# Nanobody replacements at the surface of a molybdopterin synthase sulfur carrier

The target is the molybdopterin synthase sulfur carrier subunit from an unclassified Flavihumibacter. The modelled site consists mostly of loops, with both polar and hydrophobic side chains. All structures and effects on binding described here come from computation, and none is measured.

Target sequence: MNEQELQIQVFGQLTEVIGKTNINLPYTGTTGQFKTALLQAYPALANNRFVIAVDKQVLQEDGVILPGAKIALLPPFSGG

Starting nanobody: QVQLQESGGGLVQAGGSLRLSCAASGRTSSIYAMGWFRKAPGKEREFVAAIRWRGGSTYYADSVKGRFAFSRDNAKNTVYLQMNSLKPEDTAVYYCVATGIDVAEVGLDVYYSYWGQGTQVTVSS

A model of the two together, with the target as the first chain:
């Protein structure tokens, strides 16, 4: 790998939206930049709700993702 | 909570070197990684370098590879960025960051990040 990439695992119904269970994106730094790059690469996600986890910890507030972090995209769970 | 304090910035001629330090205090046992970002006037903050606590892997932006070296002091909660062969385009405020886990009282543990206050690096031609 000649540049930093984020490894992203995709779970649940999001695998159908994306068409893959694992994706990579170029590293961009902040969580805002990450979300922007994700939606540019996979526009279908804009119509779907999802939770981002970084190193198995829920991302609730904007911040920083450092290289080497493992990211997961999870469907939101609700009892309704 | 984690507090980060940068030091080591200053004025240096092109081709010169500087060593930045970032000391972490507070809940430092929860840190998974530390890194450096920089902000030049009129530009967004950009990633410079990172080190992961577990495994010790280091990562660099393409613009600094081969010139900058990131290291950690095993005996302290301090990381260093050795900056060699500095260019005028390296001029920026350099910010230390730390990421880790915030243990939630209820529910899932939460990913957190903290920024330092920054240290100015100025590279003159």

Numbering is sequential along each chain and follows no antibody scheme. Residues belong to the binder unless marked as the target's. Each mutant is built on and compared with the working design, the best so far.

## 1. A33W+I101N+Y111F

For A33W+I101N+Y111F, the predicted outcome is a large loss of affinity. No reliable pose emerges. In the working design, A33 grazes target L66, I101 rests on target Q57, and Y111 lies against target V54, Q57 and L59 while pairing backbones with target V58. Added bulk, added polarity or the missing hydroxyl could each be responsible.

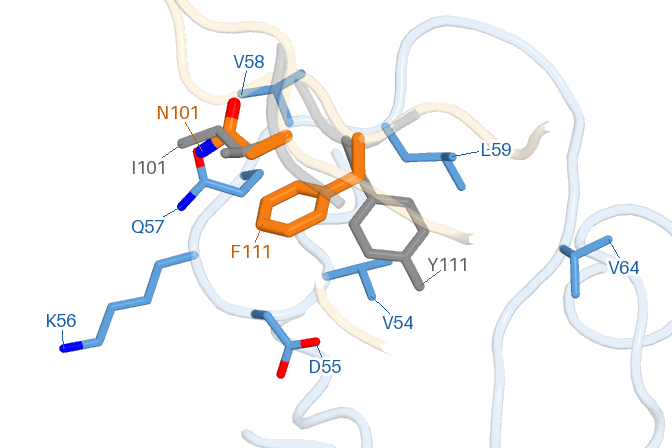
Y111F and I101N overlaid on the earlier pose near target V54, Q57 and L59, with old side chains gray, new ones orange and target residues blue. Only one of the repeated predictions is pictured each time, with dashes for its possible hydrogen bonds; the discussion ignores those that don't recur across predictions.

## 2. A33M+Y111V

The modelled affinity of A33M+Y111V falls sharply, and its placement is uncertain. Valine probably cannot cover the surface that Y111 does, although methionine may also crowd target L66.

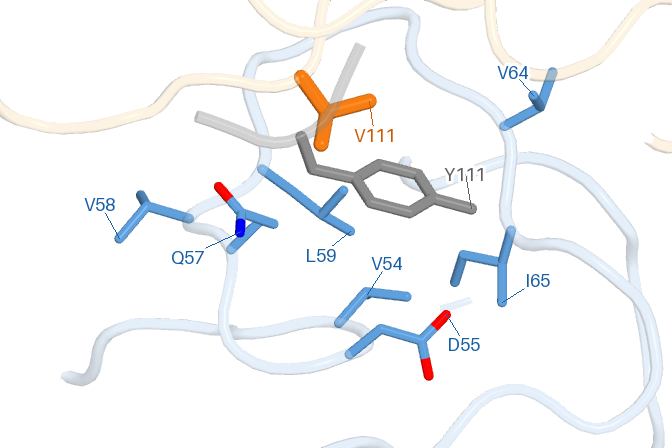
Y111V beside target V54, Q57, V58 and L59.

## 3. V110E+S113T

V110E+S113T is predicted to bind far worse, with no dependable pose. V110 normally touches target Q60, and S113 hydrogen-bonds to the backbone of target V64. Threonine keeps a hydroxyl, so the new charge at 110 is the likelier cause.

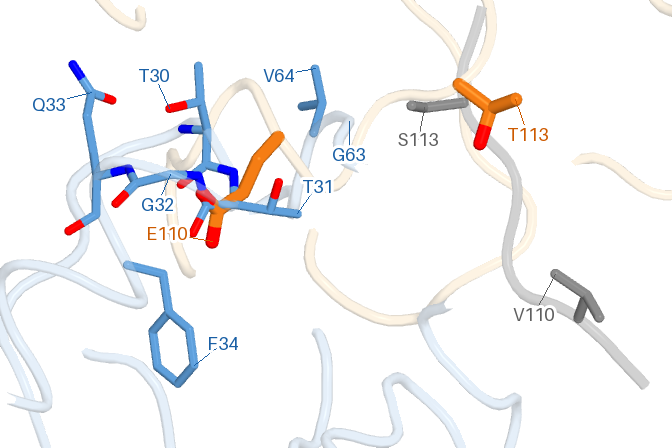
V110E and S113T overlaid on the earlier pose, with target Q33, G63 and V64.

## 4. G35Q+Y59L+Y111D

G35Q+Y59L+Y111D severely impairs predicted binding, leaving the complex unresolved. It enlarges G35 near target L66, removes the Y59 ring from target Q4, P67 and G68, and puts a charge at 111, which plausibly suits that partly hydrophobic patch poorly.

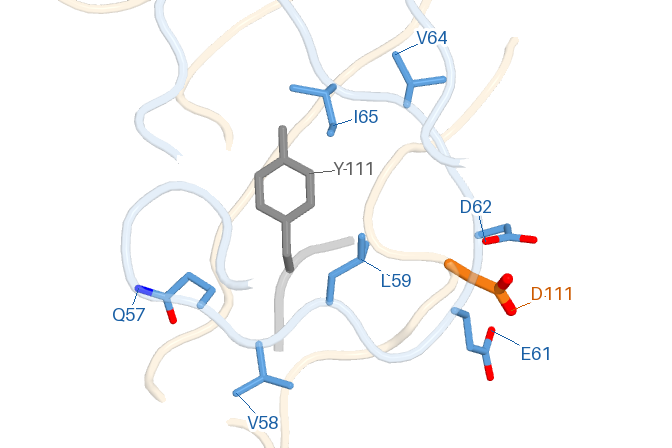
Y111D overlaid on the earlier pose near target Q57, V58 and L59.

## 5. D109M+V110L

Relative to the working design, D109M+V110L leaves the predicted association about the same and is not adopted. M109 preserves the backbone hydrogen bond to target V58, suggesting that the aspartate is dispensable. L110 reaches target V58 as well as Q60, and F37 picks up target L66, without evident benefit.

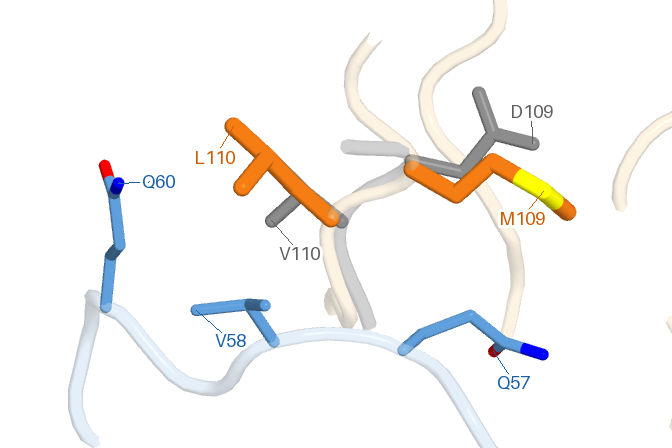
V110L and D109M beside target Q57, V58 and Q60.

## 6. A50S+L108N+D109L

A50S+L108N+D109L gives a large predicted loss of affinity and no trustworthy pose. A50 and L108 ordinarily sit against target L66 and V58, respectively. Making both polar may weaken these hydrophobic contacts, though D109L could contribute.

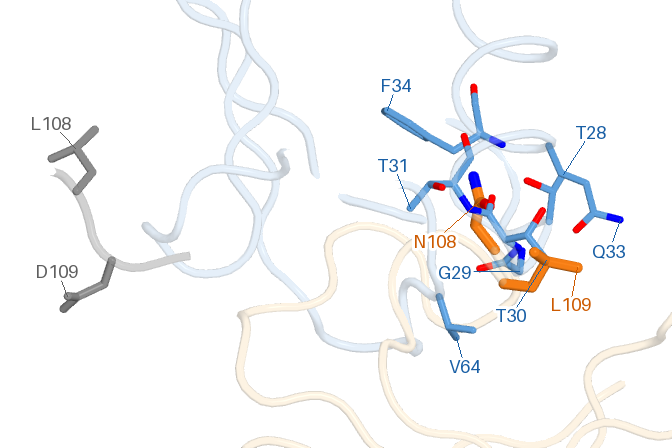
L108N and D109L overlaid on the earlier pose, with target T30, Q33 and V64.

## 7. Y59R+D109S+S113R

Computed affinity drops steeply for Y59R+D109S+S113R, which cannot be placed reliably. Long, charged arginines may be poor substitutes for the ring on target P67 and the small hydroxyl at target V64.

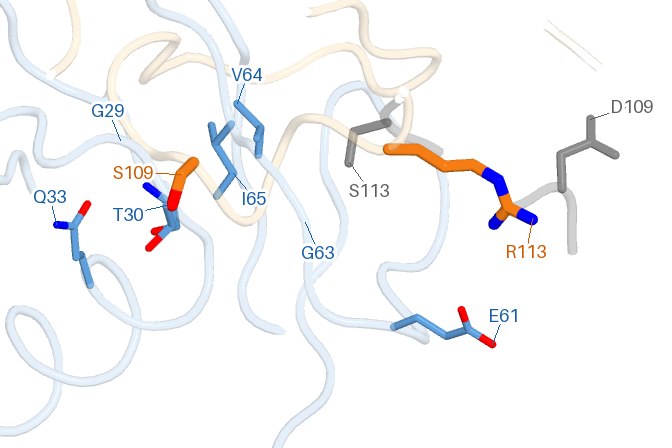
S113R and D109S overlaid on the earlier pose, with target E61, G63 and V64.

## 8. I101V+L108I+S113R

I101V+L108I+S113R is also expected to bind much worse, and its pose is undetermined. The replacements facing target Q57 and V58 are conservative, so suspicion falls on S113R, which is shared with mutant 7 but never tested alone.

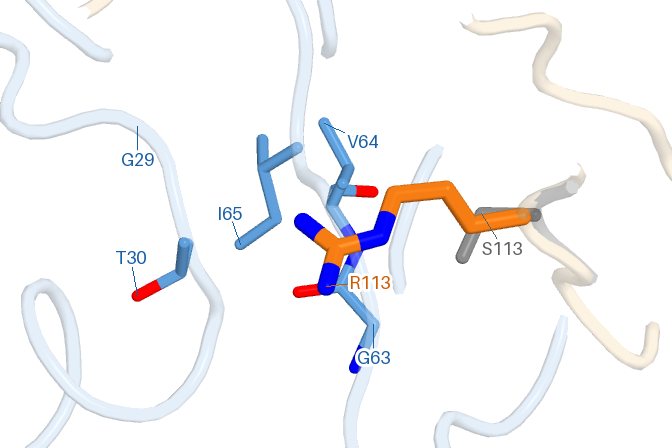
S113R overlaid on the earlier pose near target G63, V64 and I65.

## 9. G35L+Y59W+D109N

G35L+Y59W+D109N hardly moves predicted binding, so the working design stands. L35 meets target V64, W59 shifts onto target L66 and P67, and N109 adds a hydrogen bond with target Q57. New contacts elsewhere accompany the loss of A50's contact with target L66 and R52's salt bridge to target D55. Gains and losses may cancel.

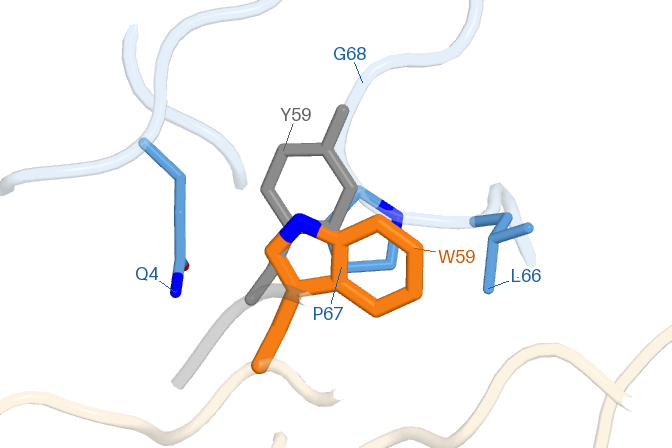
Y59W beside target Q4, L66, P67 and G68.

## 10. A33H+G35Y+L108W

Compared with the working design, A33H+G35Y+L108W greatly weakens the predicted association and yields no convincing pose. Rings replace two tiny residues near target L66 and the leucine on target V58. Crowding is plausible, although the previous mutant accommodates leucine at 35.

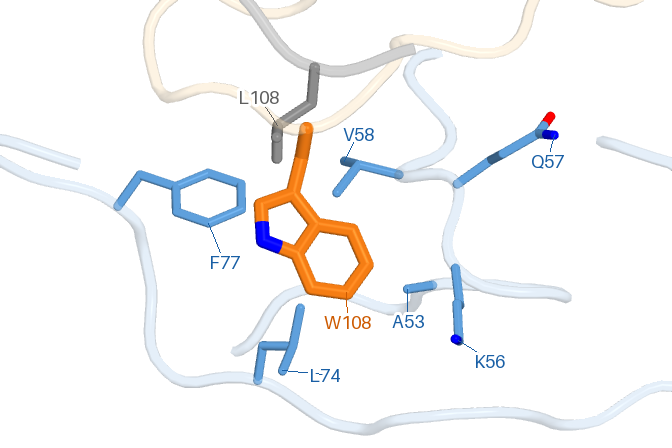
L108W with target K56, Q57, V58 and F77.

## 11. R52M+V110W

For R52M+V110W, the prediction is a large loss of affinity, with no settled binding mode. Methionine cannot form the salt bridge to target D55, but mutant 9 loses that bridge at no net cost. Tryptophan's bulk near target Q60 may therefore matter.

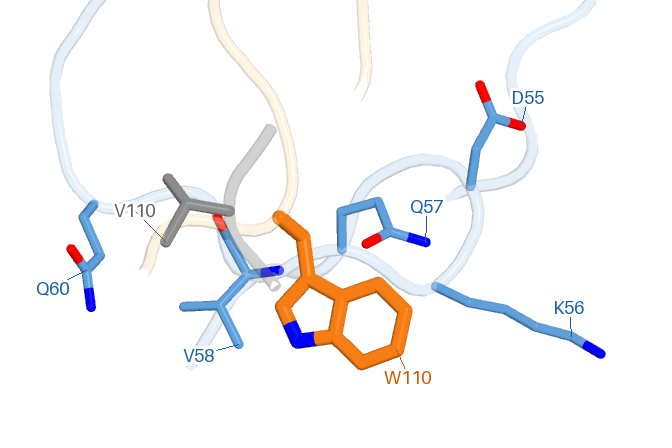
V110W overlaid on the earlier pose near target Q57, V58 and Q60.

## 12. Y32H+R52Y+D109T

The predicted affinity of Y32H+R52Y+D109T increases, and it becomes the working design. Y52 exchanges the salt bridge for hydrogen bonds to the backbone of target P67 and A69. T109 hydrogen-bonds to target Q57 in place of the backbone pairing with target V58. H32 makes no persistent contact, whereas Y32 brushed target Q57. The new polar bonds may explain the gain, but no replacement is isolated.

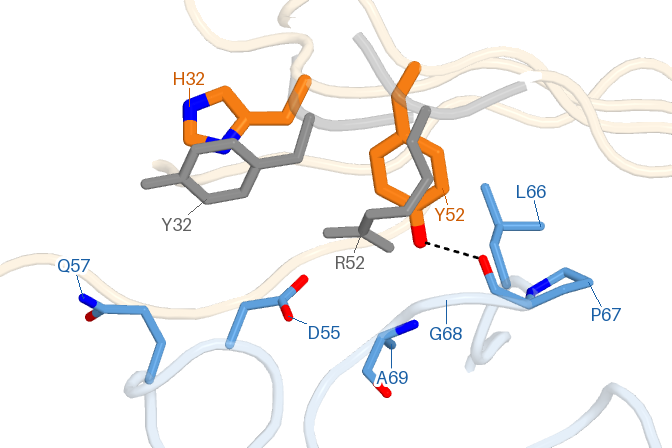
R52Y and Y32H with target D55, Q57, P67 and A69.

## 13. T109V+Y112I+S113T

T109V+Y112I+S113T is predicted to bind better and is carried forward. T113 retains the hydrogen bond to target V64 and adds packing against target G63 and V64, plausibly through its extra methyl. I112 rests on target Q60, whereas Y112 only skimmed target E61. V109 gives up the bond to target Q57, which thus appears dispensable.

Y111 gains a backbone pairing with target Q60 but loses its target Q57 contact and a hydrogen bond to target V64, while V110 loosens from target Q60. The presence of S113T here further implicates V110E in mutant 3, although the backgrounds differ.

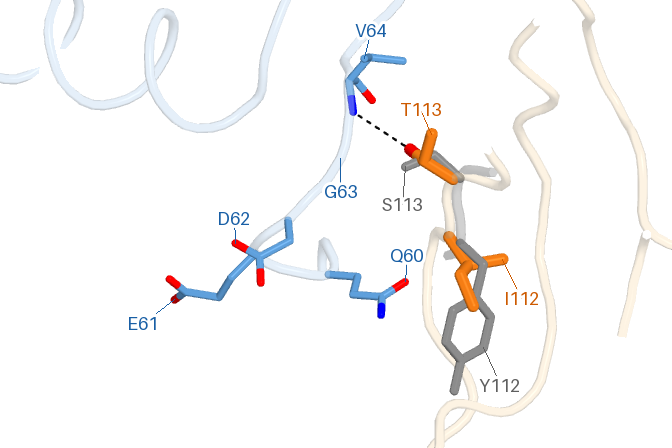
S113T and Y112I beside target Q60, E61, G63 and V64.

## 14. Y59F+T99W+I112S

Y59F+T99W+I112S strongly impairs modelled binding, and no credible pose results. Tryptophan may be too large for the place T99 occupies against target L66. Losing the Y59 hydroxyl or the I112 packing on target Q60 could also count.

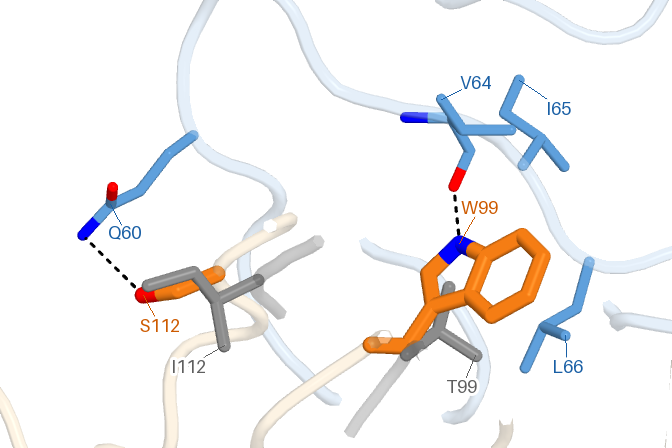
T99W and I112S with target Q60, V64 and L66.

## 15. Y111T+I112F

Relative to the working design, Y111T+I112F greatly weakens the computed association, leaving its geometry uncertain. Threonine probably cannot span target V54, D55 and L59 as Y111 now does, and phenylalanine adds bulk at target Q60.

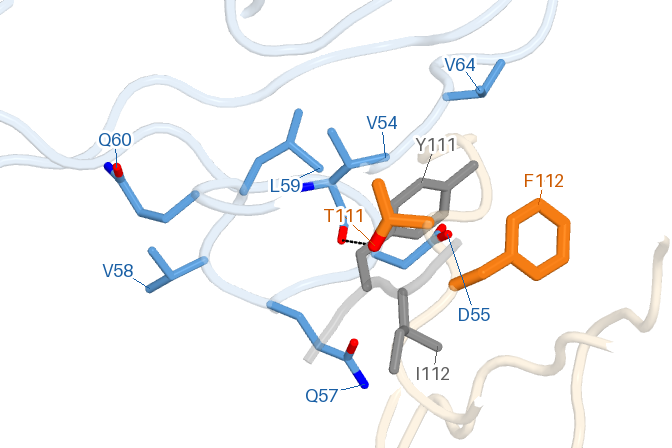
Y111T and I112F with target V54, D55, L59 and Q60.

## 16. A50L+Y59W+V110I

The predicted outcome of A50L+Y59W+V110I is a large loss of affinity, without a reliable pose. Mutant 9 tolerates W59 in another background, and V110I is a modest change at a now marginal contact. Leucine crowding target L66 is a reasonable, unproven explanation.

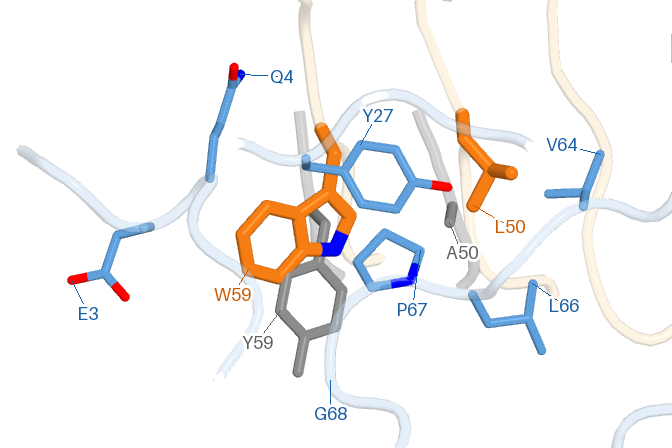
Y59W and A50L near target L66, P67 and G68.

## 17. H32Y+T99V

Predicted affinity rises with H32Y+T99V, and both replacements are kept. The restored Y32 packs against and hydrogen-bonds to target D55, where histidine had no lasting partner. V99 keeps the contact with target L66, and swapping a hydroxyl for a methyl plausibly suits that leucine. V110 settles on target V58 and Q60, and Y111 regains target Q57, while the contacts of Y111 and I112 with target Q60 lapse. The two contributions cannot be separated.

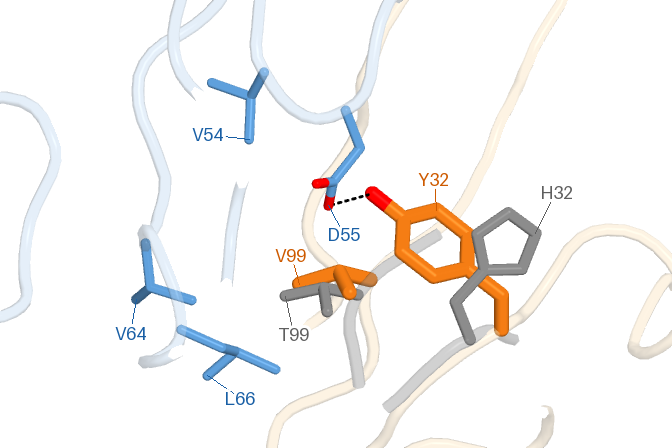
T99V and H32Y with target V54, D55, V64 and L66.

## The resulting design

Mutant 17 is the best overall, with a confidently modelled interface and far better predicted binding than the start. Its net replacements are R52Y+T99V+D109V+Y112I+S113T.

Final sequence: QVQLQESGGGLVQAGGSLRLSCAASGRTSSIYAMGWFRKAPGKEREFVAAIYWRGGSTYYADSVKGRFAFSRDNAKNTVYLQMNSLKPEDTAVYYCVAVGIDVAEVGLVVYITYWGQGTQVTVSS

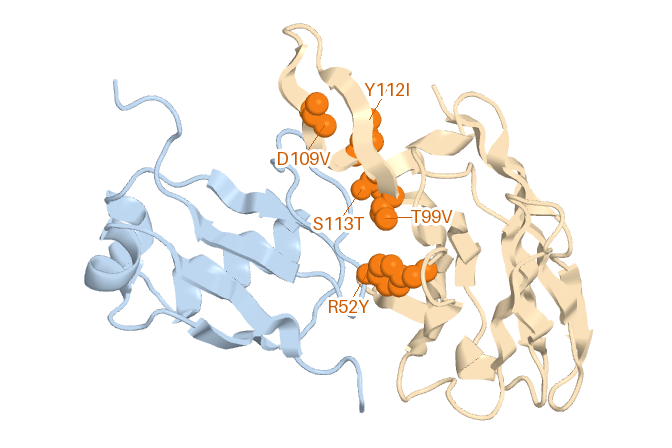
The final complex, with the target pale blue, the binder pale orange and side chains that differ from the start as orange spheres.

## What the predictions favor

The predictions favor compact nonpolar side chains, A50 and V99, against target L66. Target V64 is covered by framework F37 and W115 and by T113, whose small side chain offers both packing and a hydroxyl. Aromatic F47 and Y59 cover target P67, while Y52 bonds to its backbone and Y32 engages target D55, so the original salt bridge appears unnecessary.

Along target V54 to Q60, the favored arrangement is Y111 supported by aliphatic I101 and V110. Every mutant replacing Y111 is predicted to bind far worse, though each carries other changes. Position 109 accepts varied side chains.

The predictions disfavor larger residues at 33, changes at 50, tryptophan at 99, glutamate or tryptophan at 110, and arginine at 113. All of these cautions are inferred from combined replacements.